# Tuning a minibinder against PyrR

An aspartate on a helix of the bifunctional protein PyrR, from Gemmatimonadetes, offered a negative charge beside a stretch of hydrophobic surface. A 73-residue helical minibinder was modelled across both.

The target sequence, possibly one domain of the protein: MTHNVLDEAAARGLLAELSAQLDRAIEPEARLILIGIHRRGDSIAAEIGHHLEPTRGPIPIGSLDITLYRDDFGQVGALPTVGTTRIPESIEGAHIVIVDDVLHTGRTIRAALQELSDFGRARRIQLCVLVDRGGRQLPIQPDYVGRVIEVGPNQDVAVRVADTDGGWGVDIVALRAGREAGA

The starting binder: SAEELFQEQKENLMVIHEKVLRRLKYHTPGSTSPLANDLRRRMAALKDILDNDPSFDPMEVFNQLMSVKGQAR

Folding the sequences together gives this model.
């Protein structure tokens, strides 16, 4: 049922590799802001920031809760729980990298882009994901990818992060009933 | 408890109010149109309810916030 694809050491290695991709691609003078998609994107963004700090100094890191911007939002009769979005400084003219754990349909990223538009006009917005599992329903692709993992129609990808799940890792799991859109 | 649930819902609605207000400000900067003014009045009234009404209906406040969000473009 659950199949471990990356253990702790392998997942940490992937985070370091992903961070190096950003460091190589992004100009040193760019005003870089990392913005994690809550929840696990926050942890990944923080880890990337730690990896980049020796060469770039402290990097501003924000967090998005995209609940109100999801396109499947509209249930009547239930008050959704909505977390705080925190953007540490103006995004005007900034080079934004959105960070998420798994890219699937692209619908989570569409919502993130819509919410960010309420904060101003960035110079550039790129997408960084730890895992790309495919299955796009929108024309959205990542700029930085840790691992491409293809899964079957009854499978999903789960990323574990230290502060939420007690450690780092990537697993293939059975798709649960009623579960459709991921990231 | 019922009191704890209400407080959690109120705090949640305050976050939602902030997000909707930000959207409104971004899409209606400096506008004095009747619609923009109406939306601003409704947001102010909802803020007053959240701050001062100890027994508001959380779902009613939520539905009004979503109405404003839908009209802010």
């Amino acid at each position: 049922m659950t199949h471990n694809v990356l253990d702790e050491a392998a997942a940490r290695g992937l985070l370091a590799e992903l961070s190096a991709q950003l460091d190589r691609a992004i100009e040193p003078e760019a005003r870089l802001i990392l913005i994690g998609i809550h929840r696990r994107g926050d942890s990944i963004a923080a880890e990337i920031g730690h990896h980049l700090e020796p060469t770039r100094g402290p990097i501003p890191i924000g967090s998005l809760d995209i609940t109100l911007y999801r396109d499947d939002f509209g249930q009547v009769g239930a008050l959704p729980t909505v977390g705080t979005t925190r953007i540490p400084e103006s995004i005007e003219g900034a080079h934004i990298v959105i960070v998420d754990d798994v890219l699937h349909t692209g619908r989570t990223i569409r919502a993130a882009l819509q919410e960010l538009s309420d904060f101003g006009r960035a110079r550039r917005i790129q997408l960084c994901v730890l895992v790309d599992r495919g299955g796009r329903q929108l024309p959205i692709q990542p700029d930085y990818v840790g691992r491409v993992i293809e899964v079957g129609p009854n499978q999903d990808v789960a990323v574990r992060v230290a502060d939420t799940d007690g450690g780092w890792g990537v697993d293939i799991v059975a798709l649960r009933a009623g579960r459709e859109a991921g990231a | 408890s019922a009191e704890e649930l209400f407080q959690e819902q109120k705090e949640n609605l305050m976050v939602i109010h902030e997000k909707v207000l930000r959207r409104l400000k971004y899409h209606t900067p400096g506008s004095t149109s009747p619609l923009a003014n109406d939306l601003r009045r409704r947001m102010a009234a909802l803020k007053d309810i959240l701050d001062n009404d100890p027994s508001f209906d959380p779902m009613e406040v939520f539905n009004q916030l979503m109405s404003v969000k839908g009209q802010a473009r």

That aspartate was D118. The binder's first helix ran from the target loop carrying L79 and V82 to D118, while its third helix lay against the target's L68, Y69, F73 and L79. All structures and outcomes here were computed, with effects drawn from comparing predicted interfaces rather than from measurements. Each step mutated the baseline, meaning the best binder so far.

Step 1. Q9L, R22V and K69W came together. Binder Q9 had touched the target's L79, R22 its D118 and F119, and K69 its L68 and Y69, with a hydrogen bond to the L68 backbone. The variant was predicted to perform on par with the baseline and was set aside. Most packing survived, but the hydrogen bond and position 22's contact with D118 disappeared. Gains and losses may have cancelled.

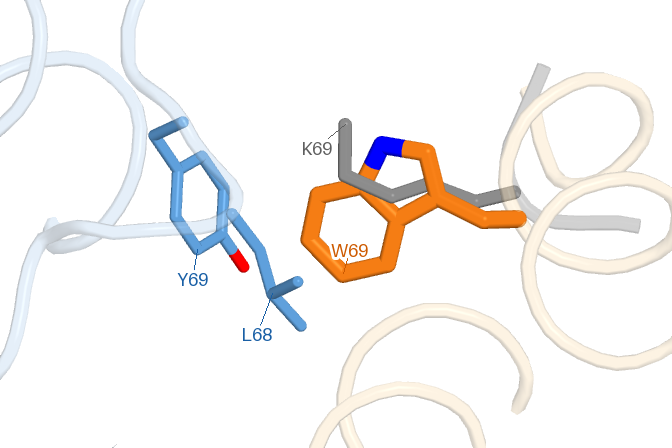
K69W beside target L68 and Y69, with the old side chain in gray, the new one in orange and target residues in blue. In every panel, a dashed line is a polar contact in that particular model; the text follows the consensus of the predictions, so the two can differ.

Step 2. Q9R lengthened and charged a first-helix side chain that rested on target L79. It ranked about equally with the baseline for predicted binding and was not kept. Arginine still touched L79, suggesting that this contact asked for little more than a few side-chain carbons.

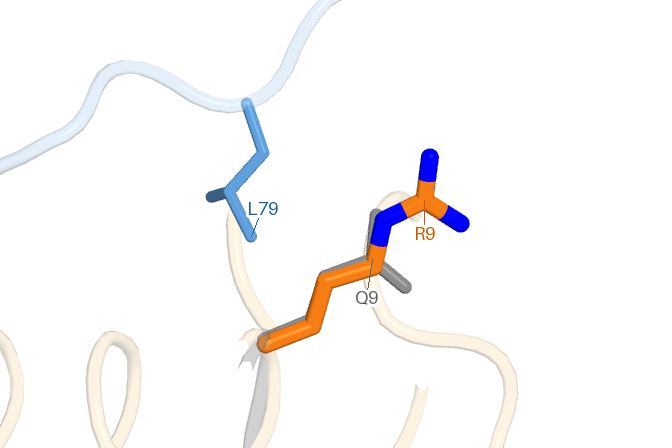
Q9R beside target L79.

Step 3. R23K swapped the binder's salt-bridge partner for target D118. Predicted binding was indistinguishable from the baseline's, so arginine stayed. Lysine preserved the bridge, and binder H27 gained a hydrogen bond to D118 as nearby packing shifted. Either positive side chain apparently served in this setting.

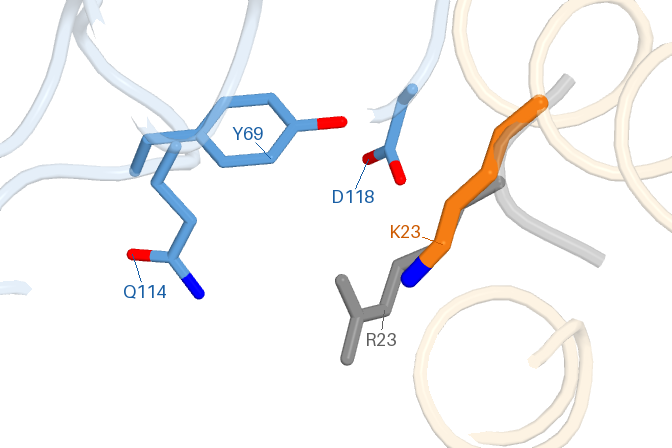
R23K with target Y69, Q114 and D118.

Step 4. K19L replaced a first-helix lysine that packed on target L68 and V82, hydrogen-bonded to T85 and the D65 backbone, and formed a salt bridge with E115. I'd call it a loser for predicted binding, and it was dropped. The variant could not be placed reliably on the target. Leucine offers greasy bulk but no charged tip, which those polar partners probably needed.

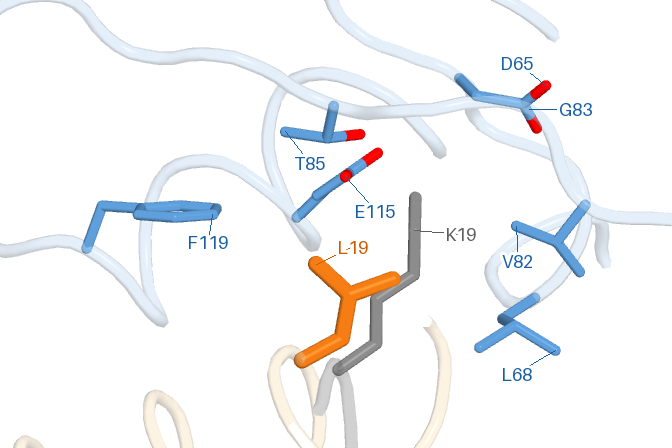
K19L with target D65, L68, V82, T85 and E115.

Step 5. I16M, R22P and R23E all altered the first helix. I16 had packed on target L68 and V82, R22 on D118 and F119, and R23 had paired with D118. Predicted engagement faded sharply, and the baseline stood. No dependable binding arrangement emerged. Proline can disrupt a helix and glutamate should repel D118, but the blame could not be divided.

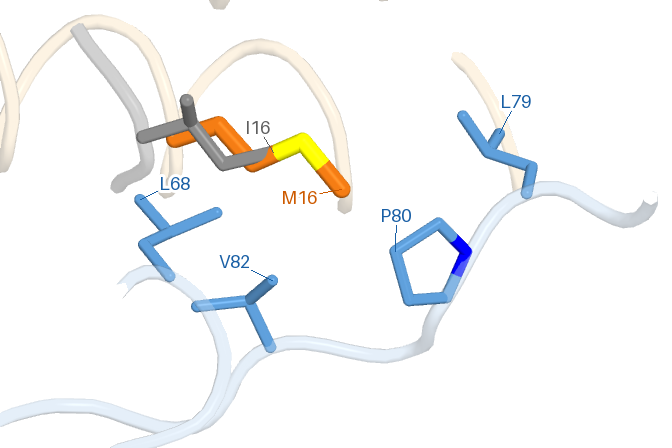
I16M with target L68, L79, P80 and V82.

Step 6. Y26R changed a tyrosine lying on target S117 and D118, while A45K changed a second-helix residue with no lasting target contact. The variant was predicted to perform better and became the baseline. R26 formed a salt bridge with target E92, hydrogen-bonded to the S117 backbone and packed on D118 and G120, while K45 stayed off the interface. Arginine's reach and charge plausibly suited this acidic edge, though neither mutation was tested alone.

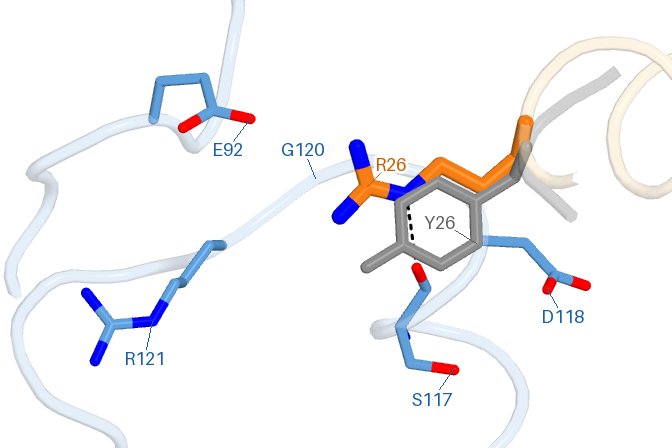
Y26R with target E92, S117, D118 and G120.

Step 7. K69F put an aromatic ring on the third helix, where the binder's lysine had leaned on target L68 and Y69. It ranked higher than the baseline for predicted binding and was carried forward. Phenylalanine touched the same neighbors, so the gain probably came from a better fit of its flat, nonpolar face. The bulkier tryptophan had brought no net gain in step 1, although other mutations clouded that comparison.

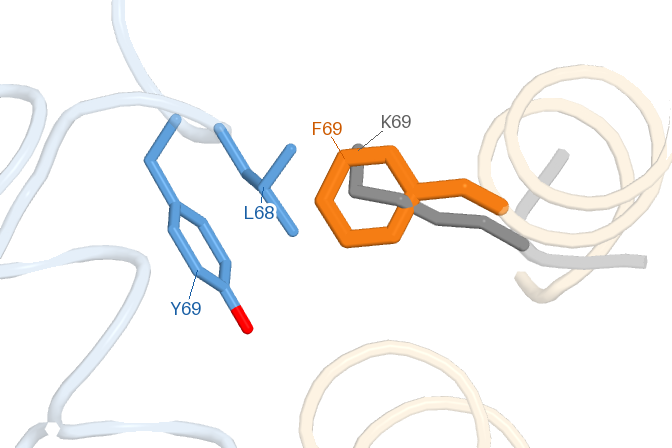
K69F beside target L68 and Y69.

Step 8. K19W and R26N removed positive charges from the first helix. K19 had held its polar network, now including the target's G83 backbone. R26 had bonded to the S117 backbone and touched D118 and G120, though its E92 bridge no longer appeared. Predicted binding was far inferior, and both mutations were discarded. W19 packed widely but made no hydrogen bonds or salt bridge, and the shorter N26 bonded only to the D118 backbone. As in step 4, hydrophobic bulk seemed a poor substitute for lysine, though N26 may have shared the cost.

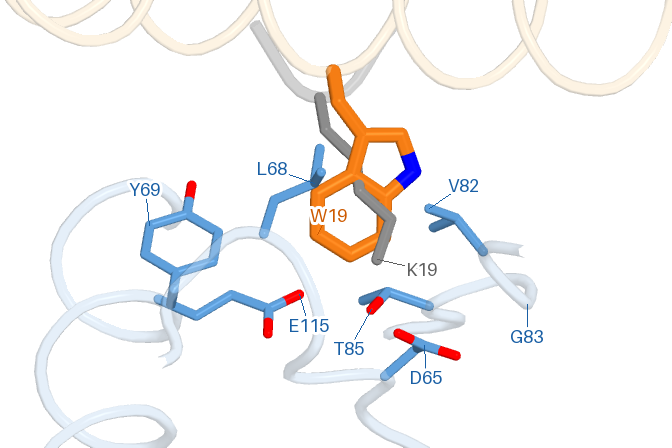
K19W with target D65, L68, Y69, V82, T85 and E115.

Step 9. M14R, P29K and F62A were combined. Binder M14 and the loop residue P29 had no regular target contact, whereas F62, on the third helix, covered target F73, L79 and P80. I'd call the trio a winner for predicted binding, and it became the baseline. R14 and K29 made no steady contact, and A62 touched only L79. That target leucine now met binder I16 and drew away from Q9, L13 and M59. A smaller residue may have let the loop settle differently, but the contacts alone did not explain the gain or assign the credit.

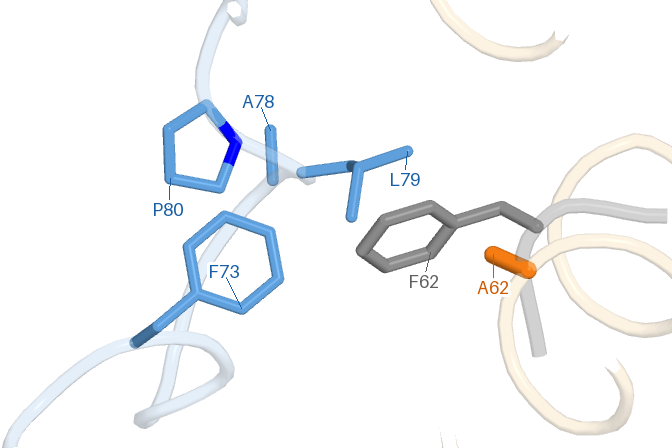
F62A with target F73, A78, L79 and P80.

Step 10. P34E and K45A changed second-helix residues that had no consistent contact with the target. Predicted engagement remained about steady, and neither was adopted. The replacements also stayed off the interface. Undoing A45K at no evident cost hinted that Y26R had driven the gain in step 6.

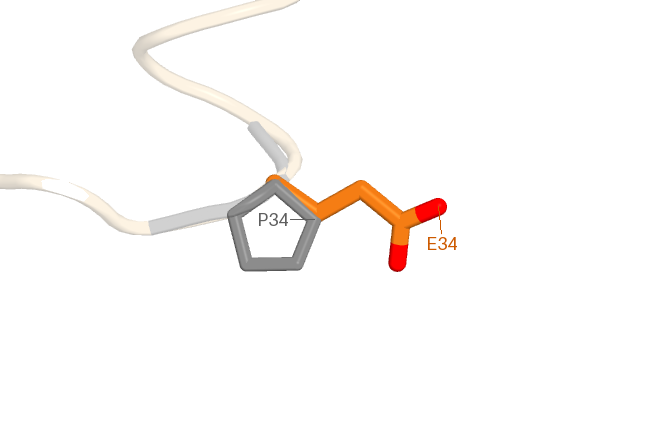
P34E, with no target residue near enough to draw.

Step 11. L21Q and M59Q put glutamines on the first and third helices, at positions then lacking any steady target contact. The variant was predicted to perform on par with the baseline, which was retained. Neither glutamine found a partner on the target, probably explaining the indifference.

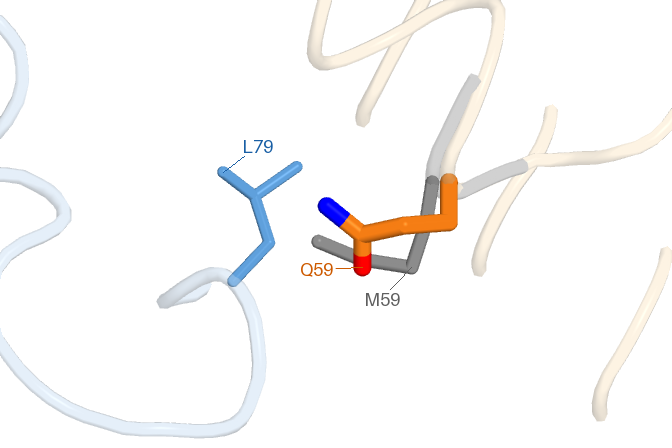
M59Q near target L79.

Step 12. R23K returned, this time with A62M. R23 had been bridging to target D118, and A62 touching L79. The variant ranked lower for predicted binding and was rejected. K23 still touched D118 but, unlike in step 3, formed no salt bridge. M62 reached target F73, L79 and P80, and L79 shifted from binder I16 back to its earlier partners. Either the missing bridge or the refilled space could have hurt.

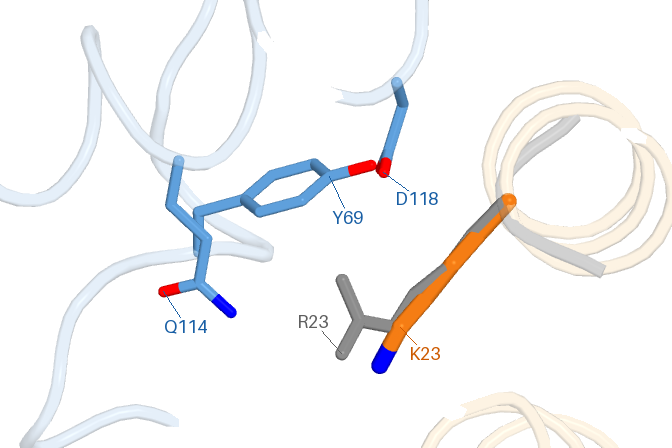
R23K with target Y69, Q114 and D118.

Step 13. F69L removed the binder's ring from its place against target L68 and Y69. Predicted binding was far inferior to the baseline's, so phenylalanine stayed. Leucine kept L68 but lost Y69, and a hydrogen bond that the baseline had acquired between binder H27 and target D118 vanished too. Hydrophobicity alone was apparently insufficient: phenylalanine's shape seemed to span both neighbors better.

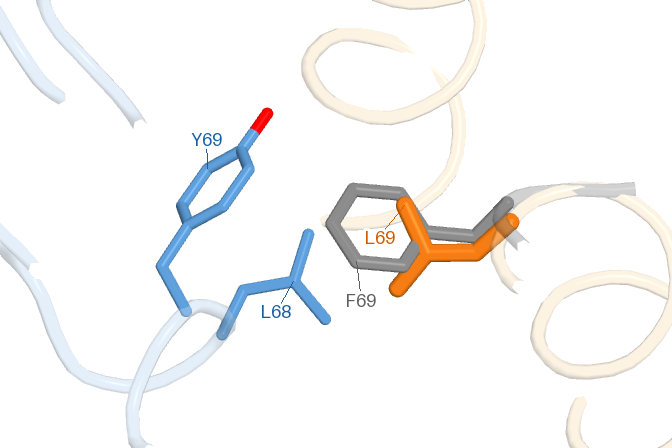
F69L beside target L68 and Y69.

Step 14. R23Y and A62V again changed the binder's partners for target D118 and L79. I'd call the pair a heavy loser for predicted binding, and it went no further. Y23 rested on D118 without a salt bridge. V62 touched L79 and P80, while binder I16 lost both L68 and L79. Lost charge pairing and crowding by the branched valine were both plausible causes.

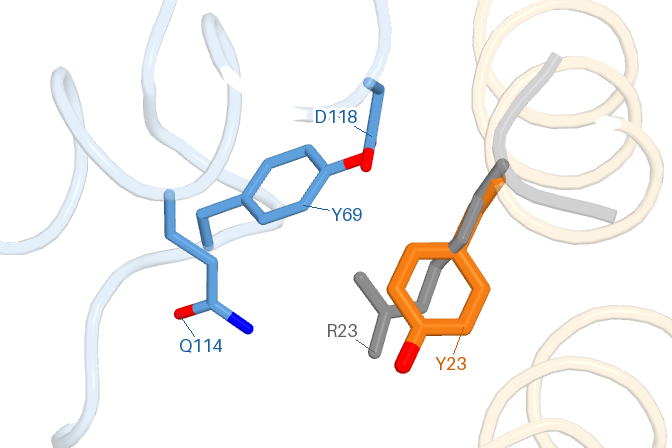
R23Y with target Y69, Q114 and D118.

Step 15. R26K altered the arginine that bonded to the target's S117 backbone and touched D118 and G120. M66R altered a third-helix methionine nestled against target L68 and F73. Predicted engagement fell steeply, leaving the baseline in place. K26 kept only D118, and R66 traded its hydrophobic partners for G74. Lysine may have lacked arginine's hydrogen-bonding reach, and a charge probably suited the greasy patch poorly, but the effects were not separated.

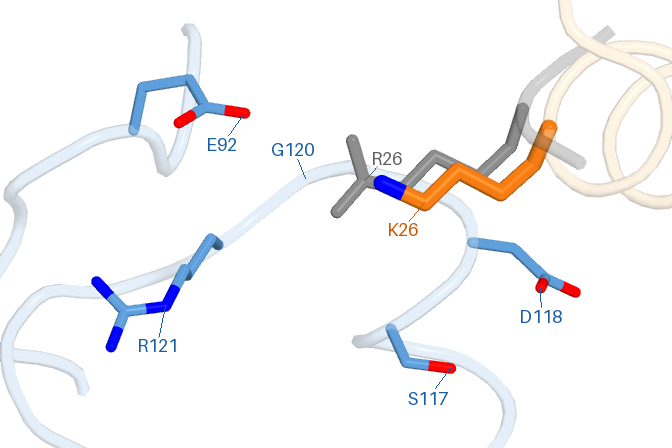
R26K with target E92, S117, D118 and G120.

Step 16. N12Q and V15L each added a carbon on the first helix. N12 had hydrogen-bonded to the target backbone at P80 and V82 and touched T81, while V15 packed on V82 and T84. The variant was predicted to perform far worse and was not kept. Q12 lost the P80 bond, L15 lost T84, and binder I16 and A62 both let go of L79. The longer side chains may have pushed a closely fitted loop out of position.

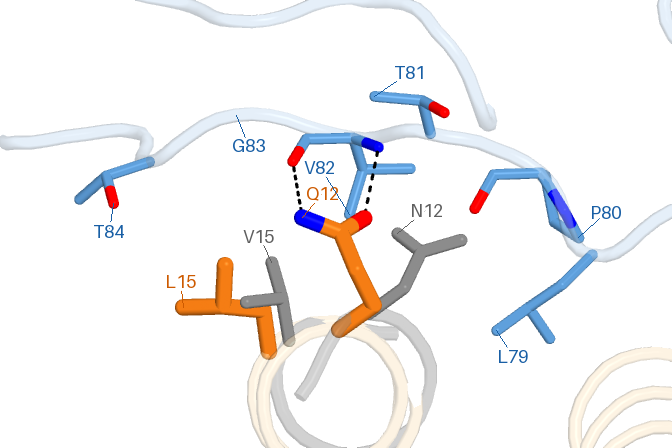
N12Q and V15L along the target loop from L79 to T84.

Step 17. L13E, R23F and A62L changed a leucine that only grazed target L79, the arginine paired with D118, and the alanine against L79. The variant ranked far lower for predicted binding and was discarded. Its position on the target was too uncertain to read contacts from. A charge near L79, the loss of D118's partner and extra bulk at 62 could each have contributed.

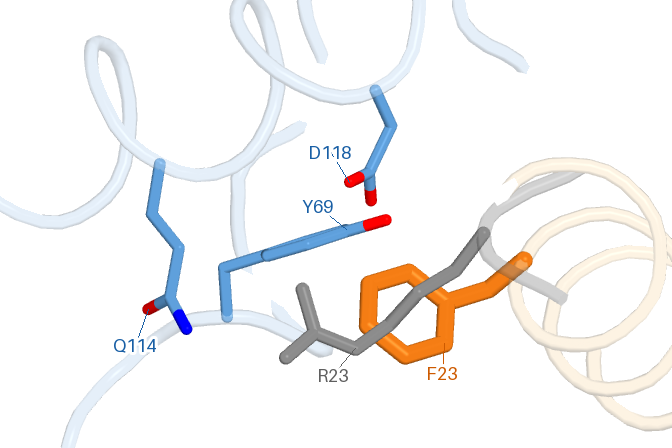
R23F with target Y69, Q114 and D118, the variant overlaid on the earlier design's pose.

The best design overall came from step 9 and carried M14R, Y26R, P29K, A45K, F62A and K69F. Its interface was modelled with confidence, and its predicted binding was far better than the starting binder's.

The final sequence: SAEELFQEQKENLRVIHEKVLRRLKRHTKGSTSPLANDLRRRMAKLKDILDNDPSFDPMEVANQLMSVFGQAR

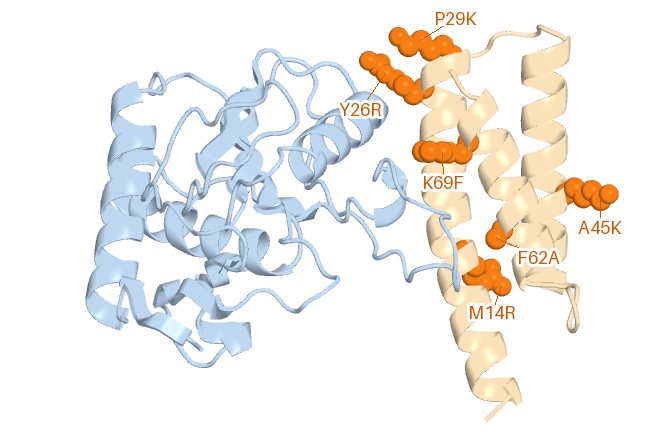
The final complex, with the target in pale blue, the binder in pale orange and side chains that differ from the start as orange spheres.

On the binder's first helix, the predictions favored lysine at 19, stretching past target L68 and V82 to E115 and its polar neighbors. They favored arginines at 23 and 26 around target D118, supported by R22 and H27. Lysine at 23 was tolerated when its salt bridge survived. Compact N12 and V15 fitted the target's P80 to T84 loop, with I16 supplying hydrophobic packing.

On the third helix, the predictions favored phenylalanine at 69 against target L68 and Y69, methionine at 66 against L68 and F73, and alanine at 62 beside L79. The clearest things to avoid were leucine at 19 or 69, each tested alone. Combined mutations also cautioned against removing the positive charge at 23, adding one at 66, putting proline in the first helix, or enlarging 12, 15 or 62.